Scientist: The starting design is a nanobody against ribosome-binding factor A from Candidatus Terrybacteria, possibly just one domain of that protein.

The target is: MDRAKIKKKERLISLLAEIGGSFVRFEVDPNAMVTVTRTELSDDSRTVKFLVSIFPKNKEREILARLNKKNSVFKNYLKAKTRMKFLPSAFFDLDRSWEVELKIGSIKI

The starting nanobody is: DVQLQASGGGSVQAGGSLRLSCVASQNISRLIGVGWYRQVPGSQRERVALIIGESIEYAGSVEGRFTISRDNAKNSIYLQMNNLKPEDSAVYYCRALFEEDYWGQGTQVTVSS

Computed backbone of the complex, before any changes:
């Protein structure tokens, strides 16, 4: 992958992270707080994965399911915010890095 | 800040119609999206209709009965509600997305059987 293509992909990931963050707030406010903590773009750029943190914790399953059912809304949101001709499909999943830290020893005080 | 004034609520019999209006304090021609939400006391707010970009989405429970529209010349967003049911009773809120998110104060809809 040449340098120009790498920079283009990095800019796309940054744009998707910004728009993904505002999209999740748009979809779930005022009922919960959702934050995009990581954004991963597939090698072919056809799929973007948003890892999220959701508060309160008892709404995680509900909100995650709702976000994953709203791919068409995400694509229209992205189209409205940008001039992109190709609109990746979005997947939302929980950021579980805190669970790994807890199991490894963050709590073993 | 953008103010949204919602109106048009009231009491109707089941099968009746109402038209909700939402007037914005700023020009709405540059809105990214607009929506109508409803809330019954003790429940979470539910989106019933959304215009985003060139697309329109409805909740399944209202599809075919409700129509969202906008009139940029009047800075107004509308929800036409037909064939109303008792379960449509709620406070209805308009929402507008500019750079930031804004909510109207709500208008009560009560549908009696």
């Amino acid at each position: 992958m040449d340098r120009a293509k790498i920079k283009k992909k990095e800019r796309l990931i940054s744009l998707l992270a910004e728009i993904g963050g505002s999209f999740v707030r748009f979809e779930v406010d005022p009922n919960a707080m959702v934050t995009v903590t990581r954004t991963e773009l597939s090698d072919d750029s056809r799929t973007v994965k948003f890892l999220v943190s959701i508060f309160p914790k008892n709404k995680e399953r509900e909100i995650l399911a709702r976000l994953n059912k709203k791919n068409s809304v995400f694509k229209n949101y992205l189209k409205a915010k940008t001039r992109m001709k190709f609109l990746p499909s979005a997947f939302f999943d929980l950021d579980r890095s805190w669970e790994v830290e807890l199991k490894i020893g963050s709590i073993k005080i | 800040d953008v103010q949204l004034q919602a109106s048009g609520g009231g009491s109707v019999q089941a099968g009746g119609s109402l038209r909700l209006s939402c007037v914005a304090s700023q020009n709405i021609s540059r809105l990214i999206g607009v929506g109508w939400y409803r809330q019954v006391p003790g429940s979470q707010r539910e989106r019933v209709a959304l215009i985003i970009g060139e697309s329109i989405e409805y909740a399944g429970s209202v599809e075919g009965r409700f129509t969202i529209s906008r009139d940029n010349a009047k800075n107004s967003i509308y929800l036409q509600m037909n064939n109303l049911k008792p379960e449509d009773s709620a406070v209805y809120y308009c929402r507008a997305l500019f750079e930031e998110d804004y909510w109207g104060q709500g208008t009560q809809v009560t549908v009696s059987s």

Numbering runs sequentially along each chain, with no antibody scheme. How does the nanobody sit?

Colleague: Every structure here is computed, and every verdict on binding comes from a prediction about the interface rather than a measurement. The binder covers a largely helical patch. Its L50, I52 and L97 lie against the target's F26, with I52 and L97 also reaching Y77 and I52 touching N76. Binder R95 rests on F26 and hydrogen-bonds to its backbone. Binder S55 hydrogen-bonds to target N76, and I32 touches target K81. Salt bridges join binder E57 to target K70 and binder R47 to target E27, though R47 is also near the like-charged K70. Framework residues Q44, R45 and W103 meet the target's loop at P30 and N31.

Scientist: What does S55R do in the binder's CDR2?

Colleague: It makes a far poorer predicted binder. Serine offers a small hydroxyl to the target's N76, whereas the arginine variant cannot be placed reliably on the target. A long, charged side chain may suit this spot badly, but there are no dependable new contacts to check that against.

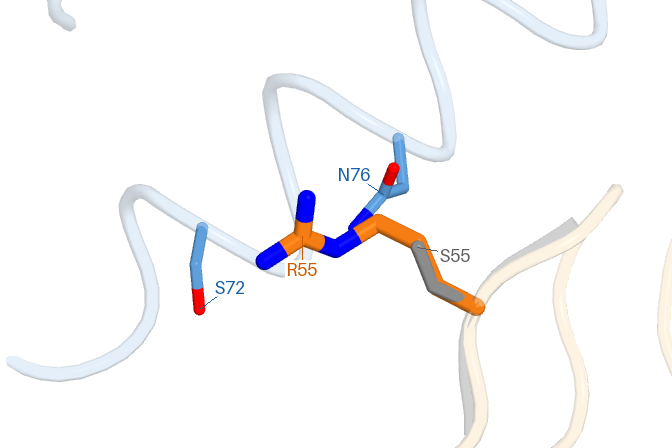
S55R laid onto the earlier pose near target S72 and N76, with the old side chain gray, the new one orange and target residues blue. The close-ups each come from a single predicted structure, whose polar contacts are dashed; the text follows the consensus of the predictions, so the two can differ.

Scientist: And I52R, in the same loop?

Colleague: That is predicted to destabilize the complex severely. Isoleucine sits among the target's F26, N76 and Y77, and with arginine no trustworthy pose emerges. Probably this partly aromatic hollow cannot accommodate the extra length or compensate a buried charge.

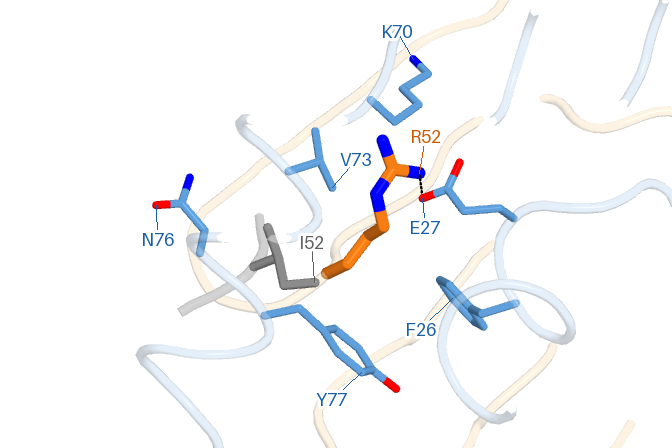
I52R with target F26, E27, K70, V73, N76 and Y77.

Scientist: How about R95N in CDR3?

Colleague: Expect a much weaker binder. Arginine both leans on the target's F26 and hydrogen-bonds to its backbone. Asparagine can donate hydrogen bonds too, but is presumably too short for this job, and the variant's placement becomes uncertain.

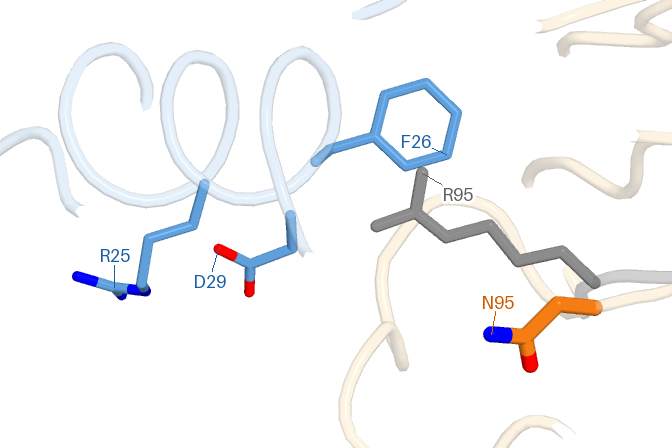
R95N laid onto the earlier pose, beside target R25, F26 and D29.

Scientist: What happens with L97R, also in CDR3?

Colleague: The variant is a far poorer predicted binder. Leucine contacts the rings of target F26 and Y77, while arginine leaves no credible docking arrangement. I infer that this site prefers something more compact and without a full positive charge.

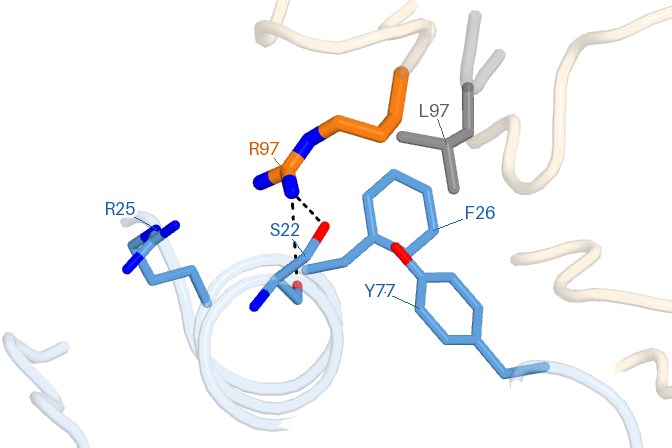
L97R with target S22, R25, F26 and Y77.

Scientist: Suppose the binder takes E54T, S55N and R95S together.

Colleague: Together they are predicted to destabilize the complex greatly. E54 has no lasting contact to lose, but the serine that bonds to target N76 and the arginine that holds target F26 are both replaced. No reliable pose remains, and this variant alone cannot apportion the blame.

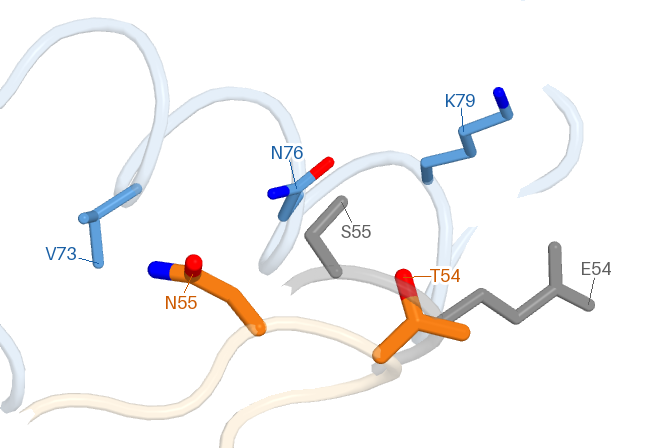
S55N and E54T with target V73, N76 and K79.

Scientist: What about E57L in CDR2?

Colleague: It is expected to be a much weaker binder. Glutamate forms a salt bridge with the target's K70, which leucine cannot do, and the binder's position becomes doubtful. That suggests the charge pair matters.

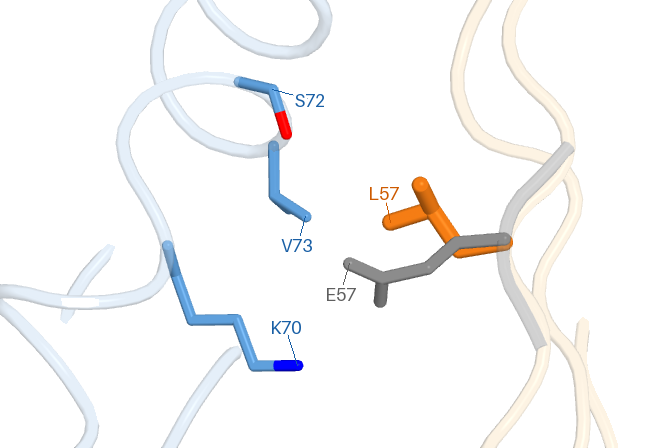
E57L laid onto the earlier pose, near target K70, S72 and V73.

Scientist: How does S55Y fare?

Colleague: It is a better predicted binder and becomes the running best. Serine's hydrogen bond to target N76 gives way to a ring lying across S72, V73 and N76, and binder L50 gains contact with V73 too. The broad, uncharged ring seems to cover this helix in a way that serine and arginine do not.

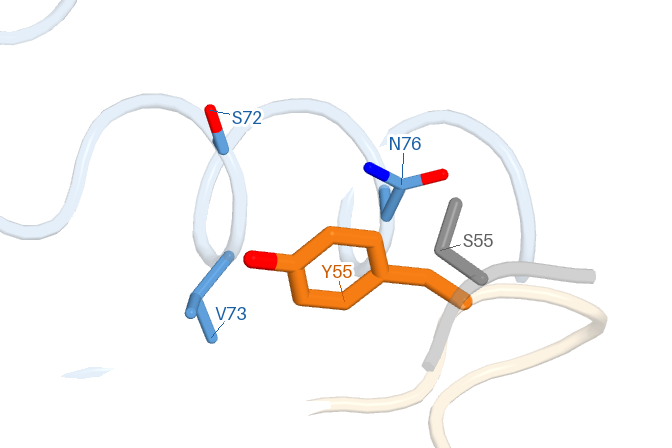
S55Y with target S72, V73 and N76.

Scientist: With that tyrosine in place, what does G53I do in CDR2?

Colleague: It is predicted to destabilize the complex. Glycine only grazes the target's A80, while isoleucine presses against it. Binder Y37 gains target P30, and binder R47 hydrogen-bonds to the backbone of target E27 but nears the like-charged R66. Meanwhile binder L50, I52 and Y55 lose target V73, N76 and S72, respectively. The added bulk may lever CDR2 away from the helix.

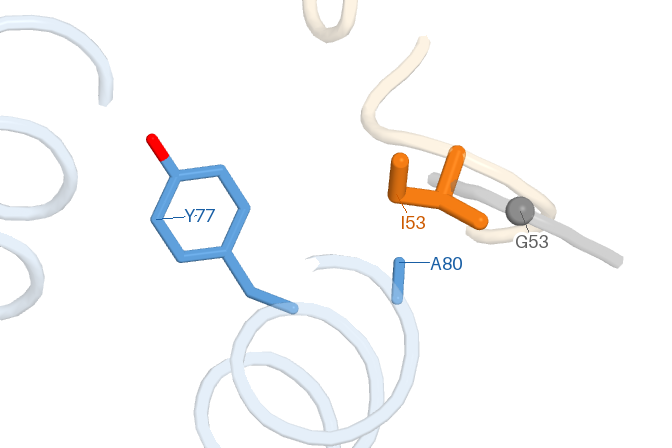
G53I with target Y77 and A80.

Scientist: And I52F on the running best?

Colleague: That gives a far poorer predicted binder. Isoleucine's fit against target F26, N76 and Y77 is replaced by no dependable pose at all. Since phenylalanine is hydrophobic too, size and shape seem to count here, which also fits the arginine result.

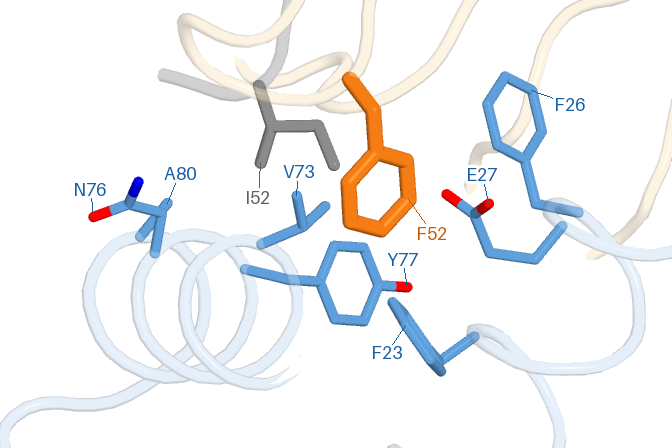
I52F with target F23, F26, E27, V73, N76, Y77 and A80.

Scientist: What comes of R95H?

Colleague: A weaker binder is expected. Histidine keeps neither arginine's contact with target F26 nor its hydrogen bond to that backbone, and binder W103 loses target P30. Like asparagine, it probably lacks the reach.

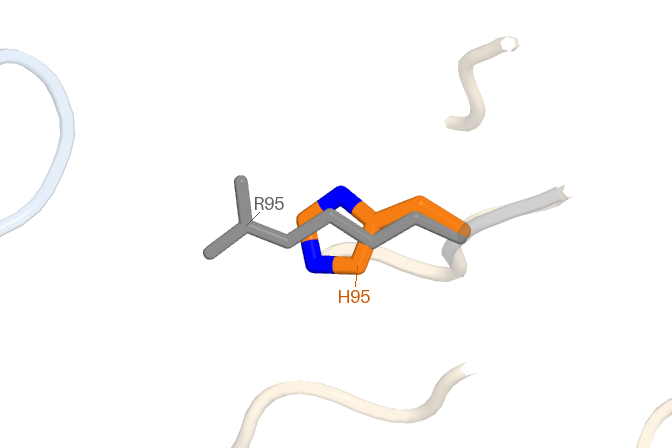
R95H with the old binder laid onto the new pose and no target residue close enough to draw.

Scientist: Does E99D in CDR3 change anything?

Colleague: It is predicted to stabilize the complex, and it joins Y55 in the running best. Glutamate has no consistent partner, whereas aspartate touches the target's K81 and forms a salt bridge with it. The charge is the same, so the shorter side chain probably positions the carboxylate better.

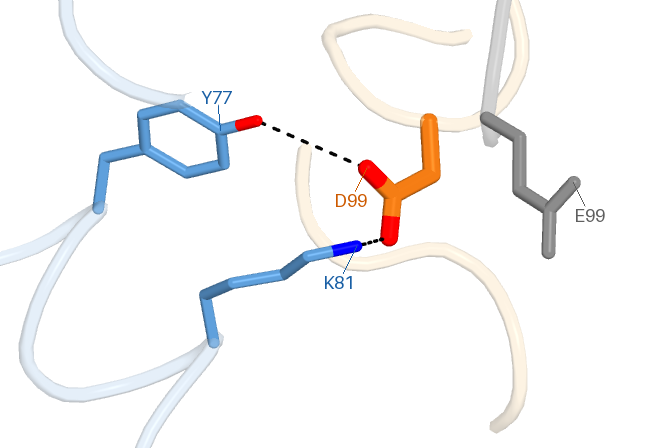
E99D with target Y77 and K81.

Scientist: What about R95S on its own, in that background?

Colleague: It is a much poorer predicted binder. In the running best, arginine still rests on target F26, and with serine the binder has no convincing placement. Asparagine, histidine and serine all point to a need for arginine's length, and perhaps its charge.

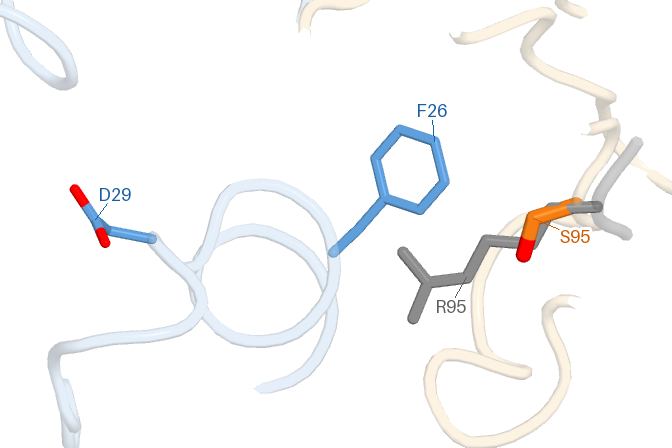
R95S with target F26 and D29.

Scientist: And if the binder takes Y55N?

Colleague: The complex is predicted to be greatly destabilized. Tyrosine spans target S72, V73 and N76, but asparagine keeps only V73, and the pose moves. Binder L50 loses target V73 and binder I52 loses target N76. The contacts that binder Y37 and R47 gain with G53I reappear, along with the approach to target R66. The ring apparently helps seat its neighbours too.

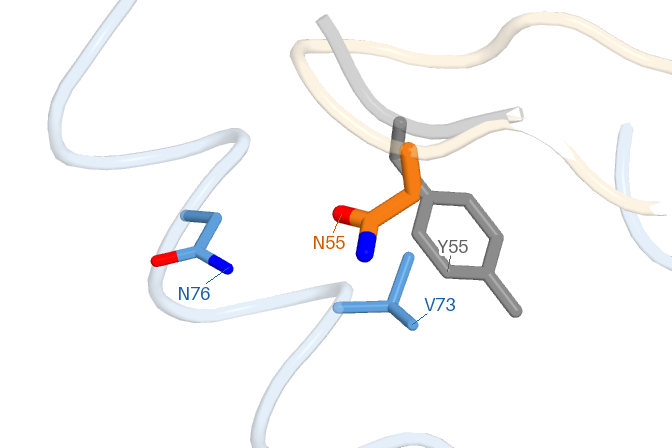
Y55N with the old binder laid onto the new pose, beside target V73 and N76.

Scientist: How does L97H compare with the running best?

Colleague: It is expected to be a stronger binder, and is carried forward. By this stage leucine touches only target F26. Histidine keeps that contact, reaches Y77 and hydrogen-bonds to it, although binder R47 comes near the like-charged target R66. Unlike arginine, histidine is compact and often neutral, which plausibly lets it add a polar bond while nestling among the rings.

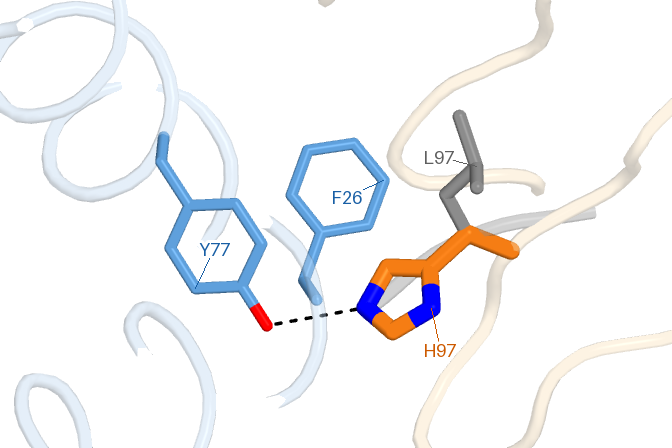
L97H with target F26 and Y77.

Scientist: What does D101E do, further along CDR3?

Colleague: It yields a poorer predicted binder. Aspartate sits near the target's similarly charged D29, while glutamate touches target F26 instead. That sounds helpful, but binder D99 loses its salt bridge to target K81, which may outweigh the local gain.

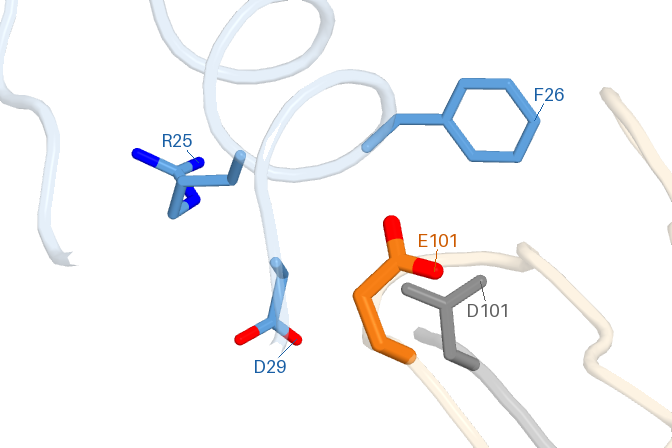
D101E with target R25, F26 and D29.

Scientist: What about I32T and G33A in CDR1, combined with E54D in CDR2?

Colleague: The combination is predicted to stabilize the complex and becomes the running best. Threonine keeps isoleucine's contacts with target Y77 and K81 but gives up A80. Alanine's methyl meets target F26, where glycine has no steady contact, and position 54 stays unengaged. Binder F98 gains a backbone hydrogen bond to target K81, while binder I52 loses F26. The loops may settle more snugly, but no single replacement can be credited.

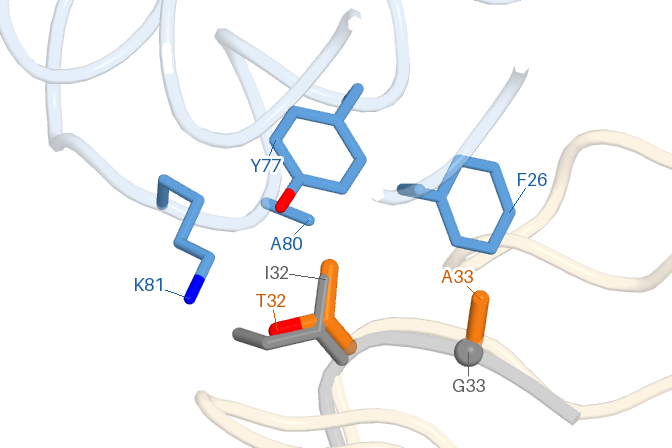
I32T and G33A with target F26, Y77, A80 and K81.

Scientist: And I52T, Y55W and E57P together?

Colleague: That variant is expected to be a far weaker binder. It replaces the isoleucine on target N76 and Y77, the tyrosine along S72, V73 and N76, and the glutamate paired with K70. No reliable pose results. Proline cannot make the salt bridge and constrains the backbone, but the three effects cannot be separated, so tryptophan itself remains unjudged.

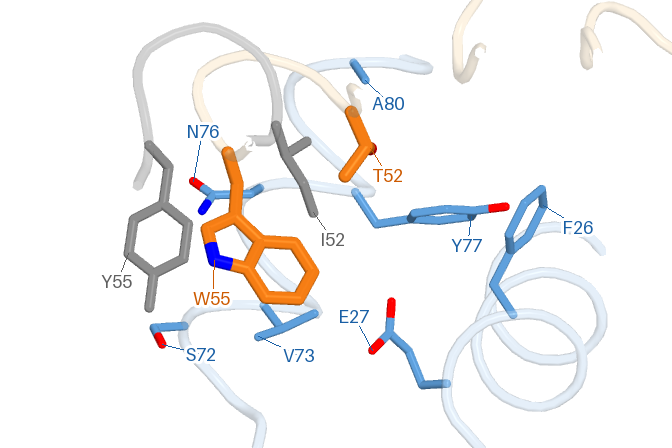
Y55W and I52T with target F26, E27, S72, V73, N76, Y77 and A80.

Scientist: How do L31A, I56T and E100D fare, one in each CDR?

Colleague: Predicted binding is essentially unchanged, so the running best stays. None of these binder positions holds a steady target contact before or after, which probably explains the tolerance.

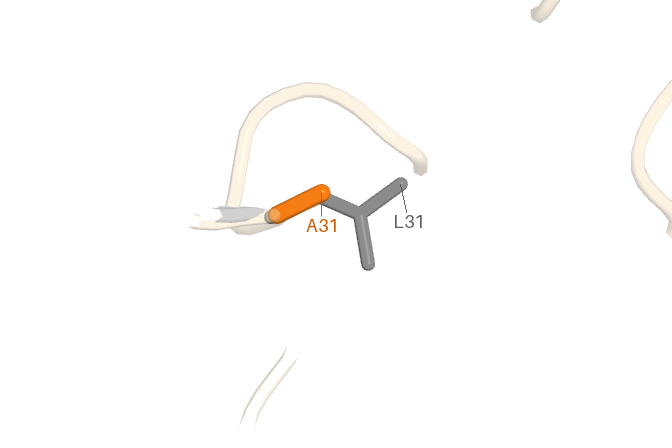
L31A, with no target residue close enough to draw.

Scientist: Which design comes out best overall?

Colleague: The one carrying I32T, G33A, E54D, S55Y, L97H and E99D. It is a far better predicted binder than the start, and its interface is modelled with confidence.

Its sequence is: DVQLQASGGGSVQAGGSLRLSCVASQNISRLTAVGWYRQVPGSQRERVALIIGDYIEYAGSVEGRFTISRDNAKNSIYLQMNNLKPEDSAVYYCRAHFDEDYWGQGTQVTVSS

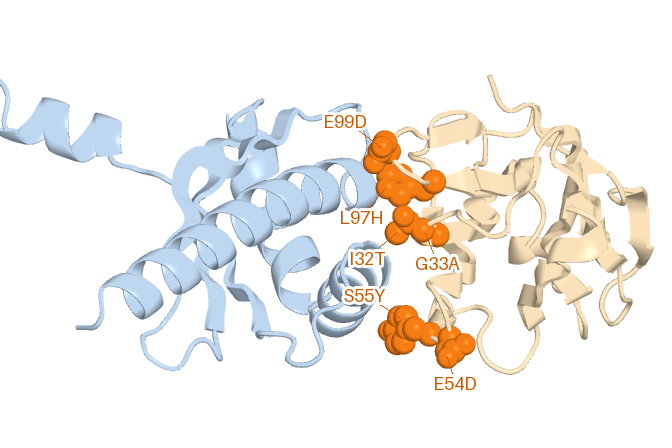
The whole final complex, with the target pale blue, the binder pale orange and side chains that differ from the start as orange spheres.

Scientist: So what does this target want from a binder?

Colleague: The predictions favor close cover of the target's F26 and Y77. On the binder, that means a long arginine at 95, a histidine at 97 that both fits and hydrogen-bonds, and a compact, hydrophobic isoleucine at 52. Small residues at 32 and 33 suit this area, though they are only tested as part of a group. Tyrosine at 55 covers the target's helix at S72, V73 and N76, with binder L50 alongside. Around that core, the predictions favor acidic residues facing the target's lysines: binder E57 for K70 and binder D99 for K81. Binder R47 pairs with target E27 despite the positive charges nearby.

They disfavor arginine at binder positions 52, 55 and 97, extra bulk at 52 or 53, shorter side chains at 95, asparagine at 55 and loss of the acid at 57. Lengthening binder D101 is disfavored too: as with G53I, a new contact can come at the cost of established ones elsewhere.